Substitutions in an antibody Fv modelled against TonB

The target was TonB from Enterobacteriaceae, annotated as a periplasmic binding protein of the ferric siderophore transport system.

Target sequence: MKKGFIGTIFLCGMLLGCSSPAKNPHPKLLYSLPPAYPYYAQANRIEGDVSVRYNVGVDGKISKVWILKSEPQHLFDSAVIAAMAQWRYETNKPSQGLTKTIYFKLQAPSE

Starting Fv, with heavy (H:) and light (L:) chains each numbered sequentially: VH: QVQLVQSGAEVKKPGASVKVSCKAFGYTFDLSYIHWVRQAPGQGLEWVGWIFPIIGTTNYAQKFQGRVTMTRDTSISTAYMELSRLRSDDTAVYYCAREPLTIEDIDIWGQGTMVTVSS VL: DIQMTQSPSSVSASVGDRVTIACRASESVSNGLNWYQQRPGKAPQLLIYAASNLQSGVPSRFSGSGSGTDFTLTINSLQPEDFATYYCQQGFSDPLTFGGGTKLEIK

In silico complex, binder last:
Amino acid sequence: MKKGFIGTIFLCGMLLGCSSPAKNPHPKLLYSLPPAYPYYAQANRIEGDVSVRYNVGVDGKISKVWILKSEPQHLFDSAVIAAMAQWRYETNKPSQGLTKTIYFKLQAPSE
Amino acid sequence: QVQLVQSGAEVKKPGASVKVSCKAFGYTFDLSYIHWVRQAPGQGLEWVGWIFPIIGTTNYAQKFQGRVTMTRDTSISTAYMELSRLRSDDTAVYYCAREPLTIEDIDIWGQGTMVTVSS
Amino acid sequence: DIQMTQSPSSVSASVGDRVTIACRASESVSNGLNWYQQRPGKAPQLLIYAASNLQSGVPSRFSGSGSGTDFTLTINSLQPEDFATYYCQQGFSDPLTFGGGTKLEIK
């Protein structure tokens, strides 16, 4: 366990359908692009994944990111970070400690 | 050997600006946060902010918003902190320090840069 | 901002003594609490991260404990090189904040 982590795991249910209590609701991802497949990895047919922990600021942008796991180590990290810099979430729903795994599979480019 | 090496001591007058550099050795500069922390003589440690070199994003302590600018030049693995409109209570040793993406903790500190602001 | 309160501000001790330093956060920081040692004229060095984990190369006489708001650094069998100032620091949320320091002096 590297750092303490708040709150984006909280779910309160009642929900309700209506208004939720003031728990850390997960902001909705509104815009994303997949990471570019690194040329070295594509040419050598290397697949992998990167697991990240990240925060979303009030502006709906990722404000800080950490690498929890990277397989192969280091190979995909820069591509993941570059892609995440372009992601946009709902504004005014800041959240800390979100997690995601990004997979790199050999397939036709989606750009 | 992982190391952060900072520029030399500076003496400034009130109202001036100072730019401190922090050159990284022995690791992938782009993939770590660089924090700036200052320490006034005889006092404790105060966080100024961080820069994330790969994309150039920053986060500053509210106290320094509007007076501090953090930049980097990834081609020479160097981070910079510029503090403007200096006043005597900005006199401090300014440290850069690294937080690797994989550890989530500050693990390596530069040697510090003394900035003295006096009339 | 999360305020970090450290006590005592100074302590005098002899080689071989056990020393305990306390750190309290104004709100929960989970286990996101680090301890640093700063020798005179030197940059701080990381001792303990995530409340209780020893940084590589740190002697086992150092230990950390606590979670939430209350944390403790313990030095067992104090050595001459341990006379320094110790800082706690929360890394749970920006802005990162430090305790006021505890100066450990030889008796």

All structures and binding outcomes were predictions drawn from a modelled interface, not measurements.

The first trial introduced L:N53S, which was predicted to be tolerated, with essentially no change in affinity. Neither the asparagine nor the smaller serine at this CDR-L2 position kept a persistent contact with TonB, so there was apparently little to gain or lose. The starting design remained the parent sequence.

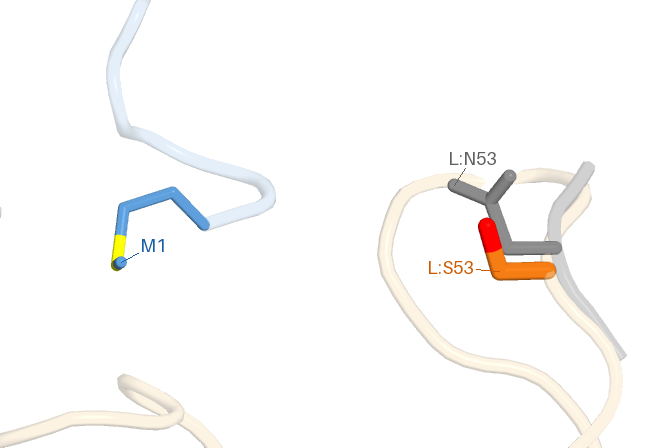
L:N53S shown with TonB Met1, with the old side chain in gray, the new one in orange and the target in blue. In every panel, a dashed line is a polar contact in that particular model; a bond that most other predictions lack is treated as absent in the text.

In the second trial, H:E104D weakened the modelled interaction and was not kept. H:Glu104, in CDR-H3, had formed a salt bridge with TonB Arg53, rested against TonB Trp66 and made a backbone hydrogen bond to TonB Lys3. Aspartate preserved the salt bridge and the packing but lost the hydrogen bond. Since it carries the same charge on a side chain one methylene shorter, reaching the arginine may have required a less suitable loop geometry.

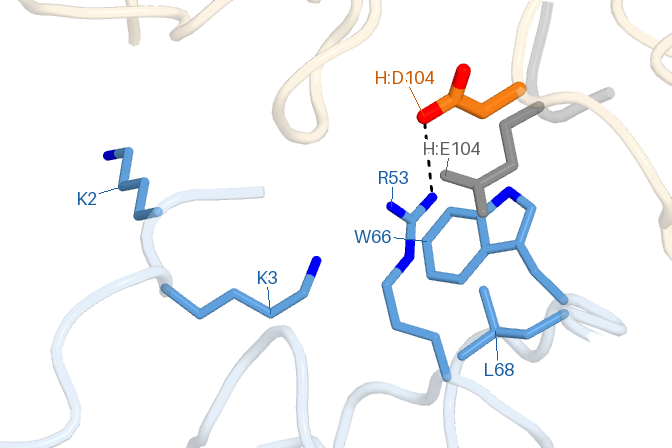
H:E104D shown with TonB Lys2, Lys3, Arg53, Trp66 and Leu68.

The third trial, H:F52L, was predicted to be advantageous. The phenylalanine in CDR-H2 had packed against Val65 on a strand of TonB and Ile81 on one of its helices, whereas leucine only grazed them. Elsewhere, L:Asp94 in CDR-L3 gained a salt bridge with TonB Lys64. The smaller hydrophobic residue may have let the Fv settle in a way that traded local packing for this charge pair. The variant became the parent sequence.

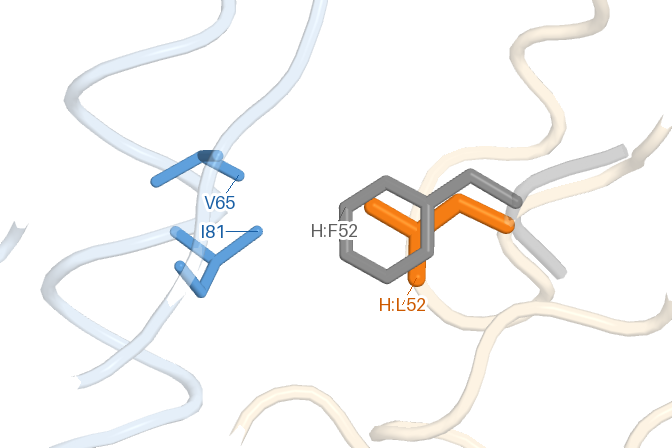
H:F52L shown with TonB Val65 and Ile81.

With H:E99N, in the fourth trial, predicted affinity decreased sharply. H:Glu99 in CDR-H3 had engaged two residues on one face of the TonB strand, through a salt bridge to Lys64 and a hydrogen bond to Trp66. Asparagine is both neutral and shorter, and probably could not reproduce this arrangement. The variant could not be placed reliably on the target, however, so its contacts were unknown. It was discarded.

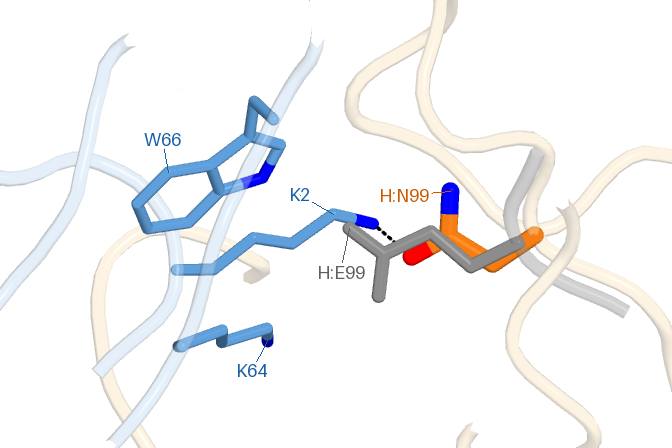
H:E99N shown with TonB Lys2, Lys64 and Trp66.

The fifth trial tested H:I106L, which was computed to be unfavorable and was not retained. Neither residue at this CDR-H3 position made lasting contact with TonB, yet the Fv shifted on the target and H:Leu31 came to lie against TonB Ser78. Direct contacts did not explain the result, although altered side-chain branching might have affected how the loop was supported.

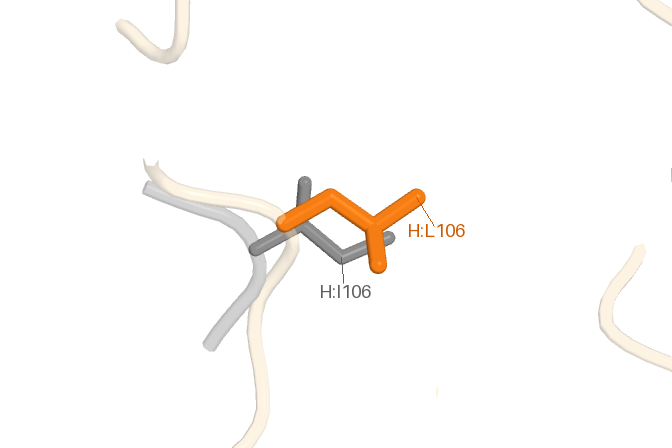
H:I106L, with no TonB residue near enough to be drawn.

H:E99Q, the sixth trial, was predicted to be severely damaging. Glutamine has the reach of glutamate without its charge, and it only brushed TonB Lys64 and Trp66, where the salt bridge and hydrogen bond had been. H:Glu104 also lost its packing against the same tryptophan. Length alone thus appeared insufficient at this position, and the parent sequence kept its glutamate.

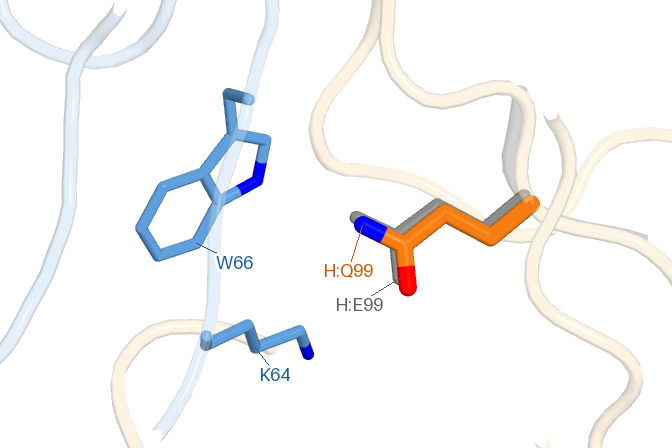
H:E99Q shown with TonB Lys64 and Trp66.

The seventh trial repeated H:E104D, now in the presence of H:Leu52, and the modelled interaction became much weaker. Glutamate had paired with TonB Arg53 and lain against TonB Trp66, but here aspartate held no stable contact at all. The Fv moved, and H:Thr102 lost its packing on TonB Ile67. In this background the shorter side chain seemed to loosen more of CDR-H3 than its own position. The substitution was again dropped.

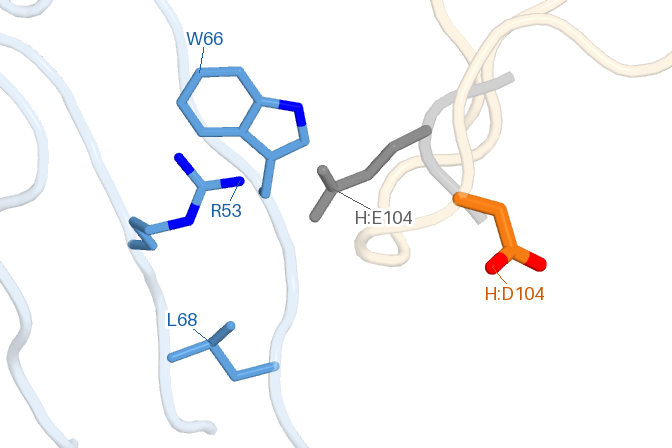
H:E104D shown with TonB Arg53, Trp66 and Leu68.

In the eighth trial, H:Y33L was computed to be highly unfavorable. H:Tyr33 in CDR-H1 had packed along TonB Lys64 and formed a hydrogen bond to the backbone of TonB Val65. Leucine offers neither a flat ring for the aliphatic part of the lysine nor a hydroxyl for the strand backbone. No dependable binding geometry emerged for the variant, and the two losses could not be weighed separately. Tyrosine was retained.

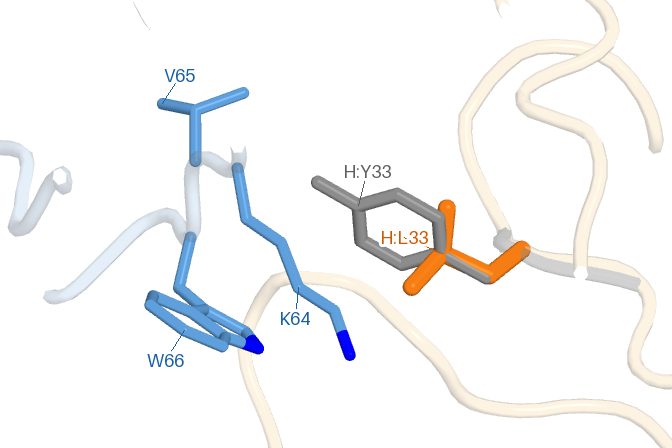
H:Y33L, superimposed on the pose of the parent sequence, shown with TonB Lys64, Val65 and Trp66.

The ninth trial introduced H:H35Y, and predicted affinity decreased. The histidine in CDR-H1 had made only marginal contact with TonB Lys64, while tyrosine formed a hydrogen bond to it. That added bond did not account for the outcome. One possibility is that the larger ring crowded a lysine already surrounded by H:Tyr33, H:Trp50, H:Glu99 and L:Asp94. The parent sequence was unchanged.

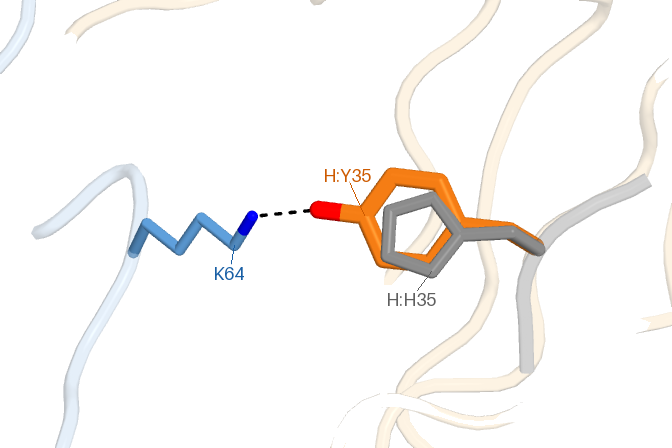
H:H35Y shown with TonB Lys64.

For H:L101F, the tenth trial, the decrease in predicted affinity was large. H:Leu101 in CDR-H3 had made a main-chain hydrogen bond with the backbone of TonB Ile67, while its side chain nestled against that residue and TonB Ile81. The variant yielded no reliable complex and was set aside. Because phenylalanine is also hydrophobic, the result suggested that size and shape mattered here, perhaps because a rigid ring would keep the two backbones apart.

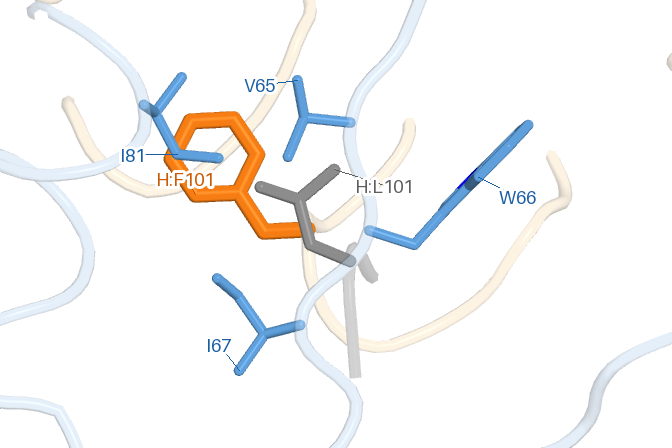
H:L101F shown with TonB Val65, Trp66, Ile67 and Ile81.

The eleventh trial, H:L101K, was predicted to be strongly damaging. Once more the position of the Fv on the target was left uncertain. Lysine is flexible, but it would bring a charge to the nonpolar surface of TonB Ile67 and Ile81 and would lack the branched end of leucine. Together with the phenylalanine result, this pointed to a preference for a compact aliphatic side chain, and leucine stayed in place.

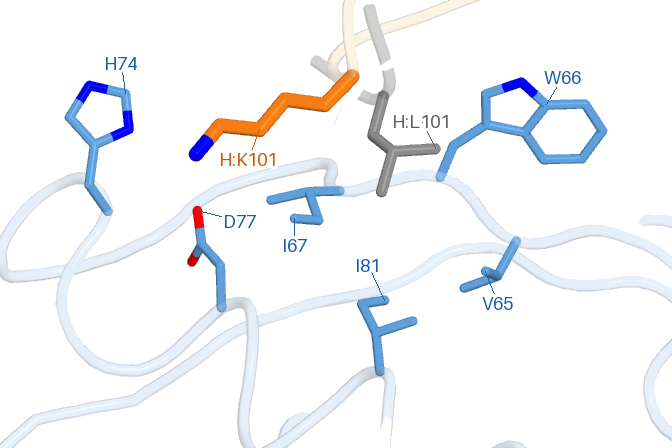
H:L101K, superimposed on the pose of the parent sequence, shown with TonB Val65, Trp66, Ile67, His74, Asp77 and Ile81.

In the twelfth trial, L:F92K strengthened the modelled interaction. Both phenylalanine and lysine at this CDR-L3 position lay only in glancing contact with TonB Gln96, so the contacts offered no clear explanation. A charged, flexible side chain may simply have suited the rim of the interface better than an aromatic ring with little to pack against. L:F92K joined H:F52L in the parent sequence.

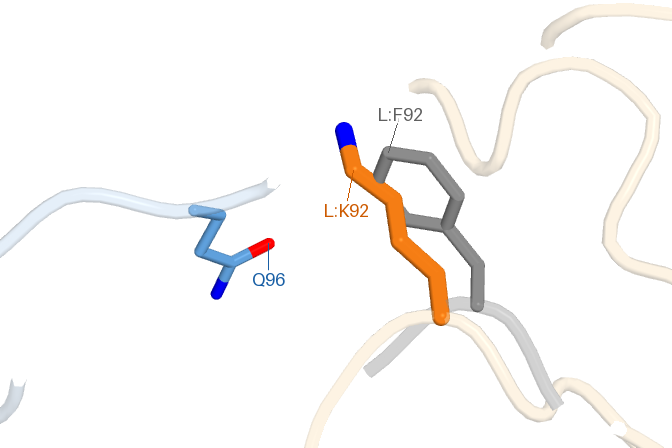
L:F92K shown with TonB Gln96.

The thirteenth trial applied H:E99Q to this new parent sequence, where it was computed to be unfavorable, though less severely than before. The salt bridge to TonB Lys64 and the hydrogen bond to TonB Trp66 again gave way to faint contacts. This time H:Glu104 did not lose its packing, which may explain the milder effect. The variant was not carried forward.

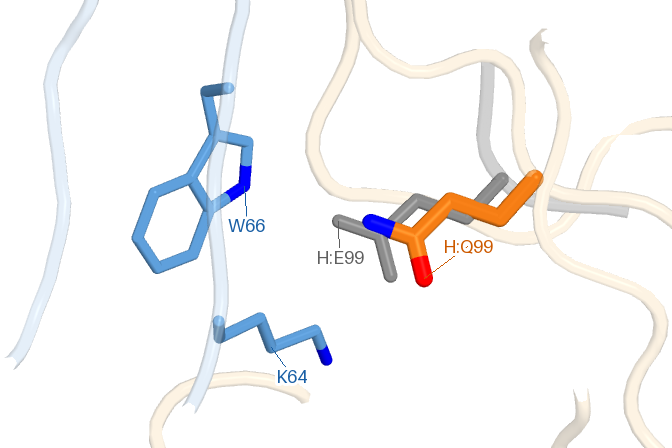
H:E99Q shown with Lys64 and Trp66 of TonB.

H:E99D followed in the fourteenth trial and made the modelled interaction far weaker. Aspartate preserved the negative charge, but no trustworthy arrangement of the complex was found. Its carboxylate probably could not reach far enough to engage TonB Lys64 and Trp66 as glutamate had. Taken with the asparagine and glutamine variants, this implied that the position needed both charge and length, and H:Glu99 was kept.

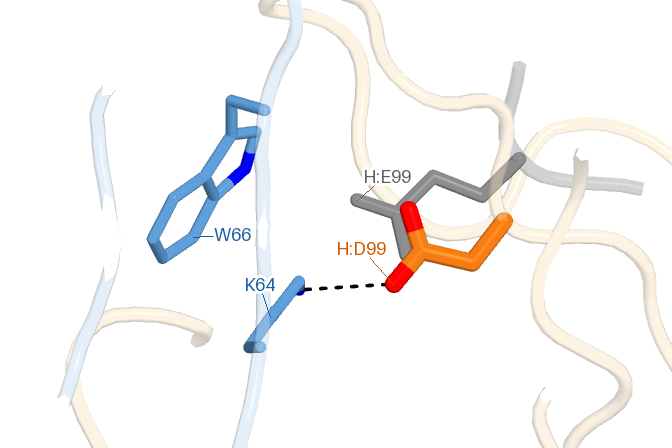
H:E99D shown with TonB Lys64 and Trp66.

With H:T57L, in the fifteenth trial, predicted affinity increased. The threonine in CDR-H2 had made no sustained contact with the target, whereas leucine packed against TonB Ser63, on the strand that the Fv already held. Nearby, H:Ile55 gained packing against TonB Ile81. The longer nonpolar side chain plausibly extended the interface along the strand and helped to seat the loop against the helix. The substitution was added to the parent sequence.

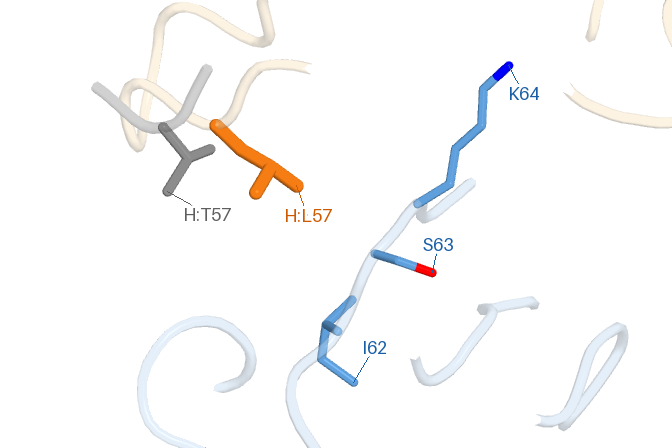
H:T57L shown with TonB Ile62, Ser63 and Lys64.

The sixteenth trial placed H:E104D in the updated parent sequence, where it was predicted to be damaging and was not adopted. Aspartate kept the salt bridge with TonB Arg53 but no longer lay against TonB Trp66, and new packing between H:Leu101 and TonB Val65 evidently did not compensate. Different contacts had been lost in each background, but every case was consistent with a need for the extra reach of glutamate.

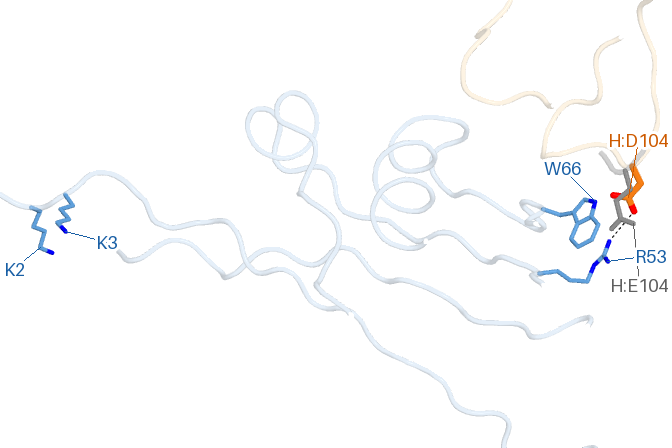
H:E104D shown with TonB Lys2, Lys3, Arg53 and Trp66.

In the seventeenth trial, H:D30A left predicted affinity about the same. Neither aspartate nor alanine at this CDR-H1 position engaged TonB consistently, which probably explains why this charge could be removed at no evident cost. The parent sequence stayed as it was.

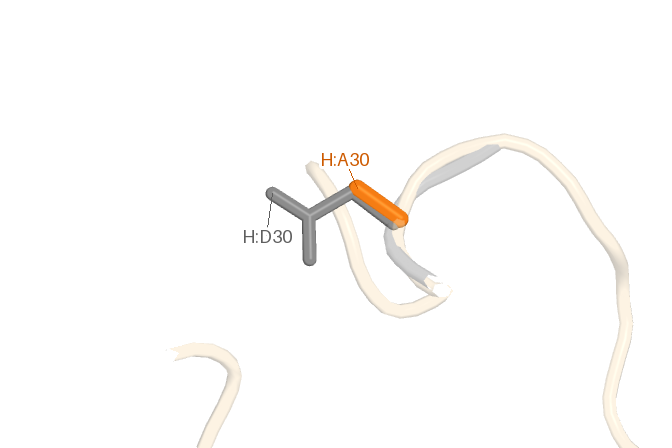
H:D30A, with no TonB residue near enough to be drawn.

The best design overall was that of the fifteenth trial, which combined H:F52L, L:F92K and H:T57L. Its interface was modelled with confidence, and its predicted binding was much stronger than that of the starting Fv.

Final sequence: VH: QVQLVQSGAEVKKPGASVKVSCKAFGYTFDLSYIHWVRQAPGQGLEWVGWILPIIGLTNYAQKFQGRVTMTRDTSISTAYMELSRLRSDDTAVYYCAREPLTIEDIDIWGQGTMVTVSS VL: DIQMTQSPSSVSASVGDRVTIACRASESVSNGLNWYQQRPGKAPQLLIYAASNLQSGVPSRFSGSGSGTDFTLTINSLQPEDFATYYCQQGKSDPLTFGGGTKLEIK

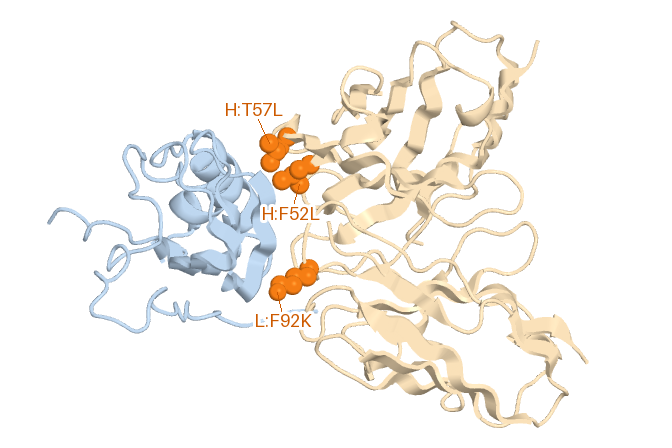
The whole final complex, with TonB in pale blue, the Fv in pale orange and the side chains introduced by H:F52L, H:T57L and L:F92K as orange spheres.

The predictions favored a binder that held the TonB strand from Ser63 to Ile67 by both its backbone and its side chains. In the final model, H:Tyr33 and H:Leu101 formed hydrogen bonds to the target backbone at Val65 and Ile67, respectively. TonB Lys64 was met by the aromatic rings of H:Tyr33 and H:Trp50 and by the charge of L:Asp94. Full-length glutamates were preferred at two CDR-H3 positions. H:Glu104 paired with TonB Arg53 and packed on TonB Trp66, while H:Glu99 formed a hydrogen bond to that tryptophan, although its earlier salt bridge to the lysine was not evident in the final model.

Across the strand and the adjacent helix, the predictions favored moderately sized, largely aliphatic side chains. H:Leu101 and H:Thr102 covered TonB Ile67, and H:Leu57 reached TonB Ser63. H:Ile54 and H:Ile55, which were never varied, together covered Ser78, Ile81 and Ala85 of the target helix. Leucine at H:52 and lysine at L:92 were each preferred to phenylalanine, despite making little direct contact. The changes computed to be unfavorable, and therefore the ones to avoid, were shortening either glutamate, neutralizing H:Glu99, exchanging H:Tyr33 for leucine, placing a ring or a positive charge at H:101, enlarging H:His35 to tyrosine, and even the conservative replacement of H:Ile106 by leucine outside the contact surface.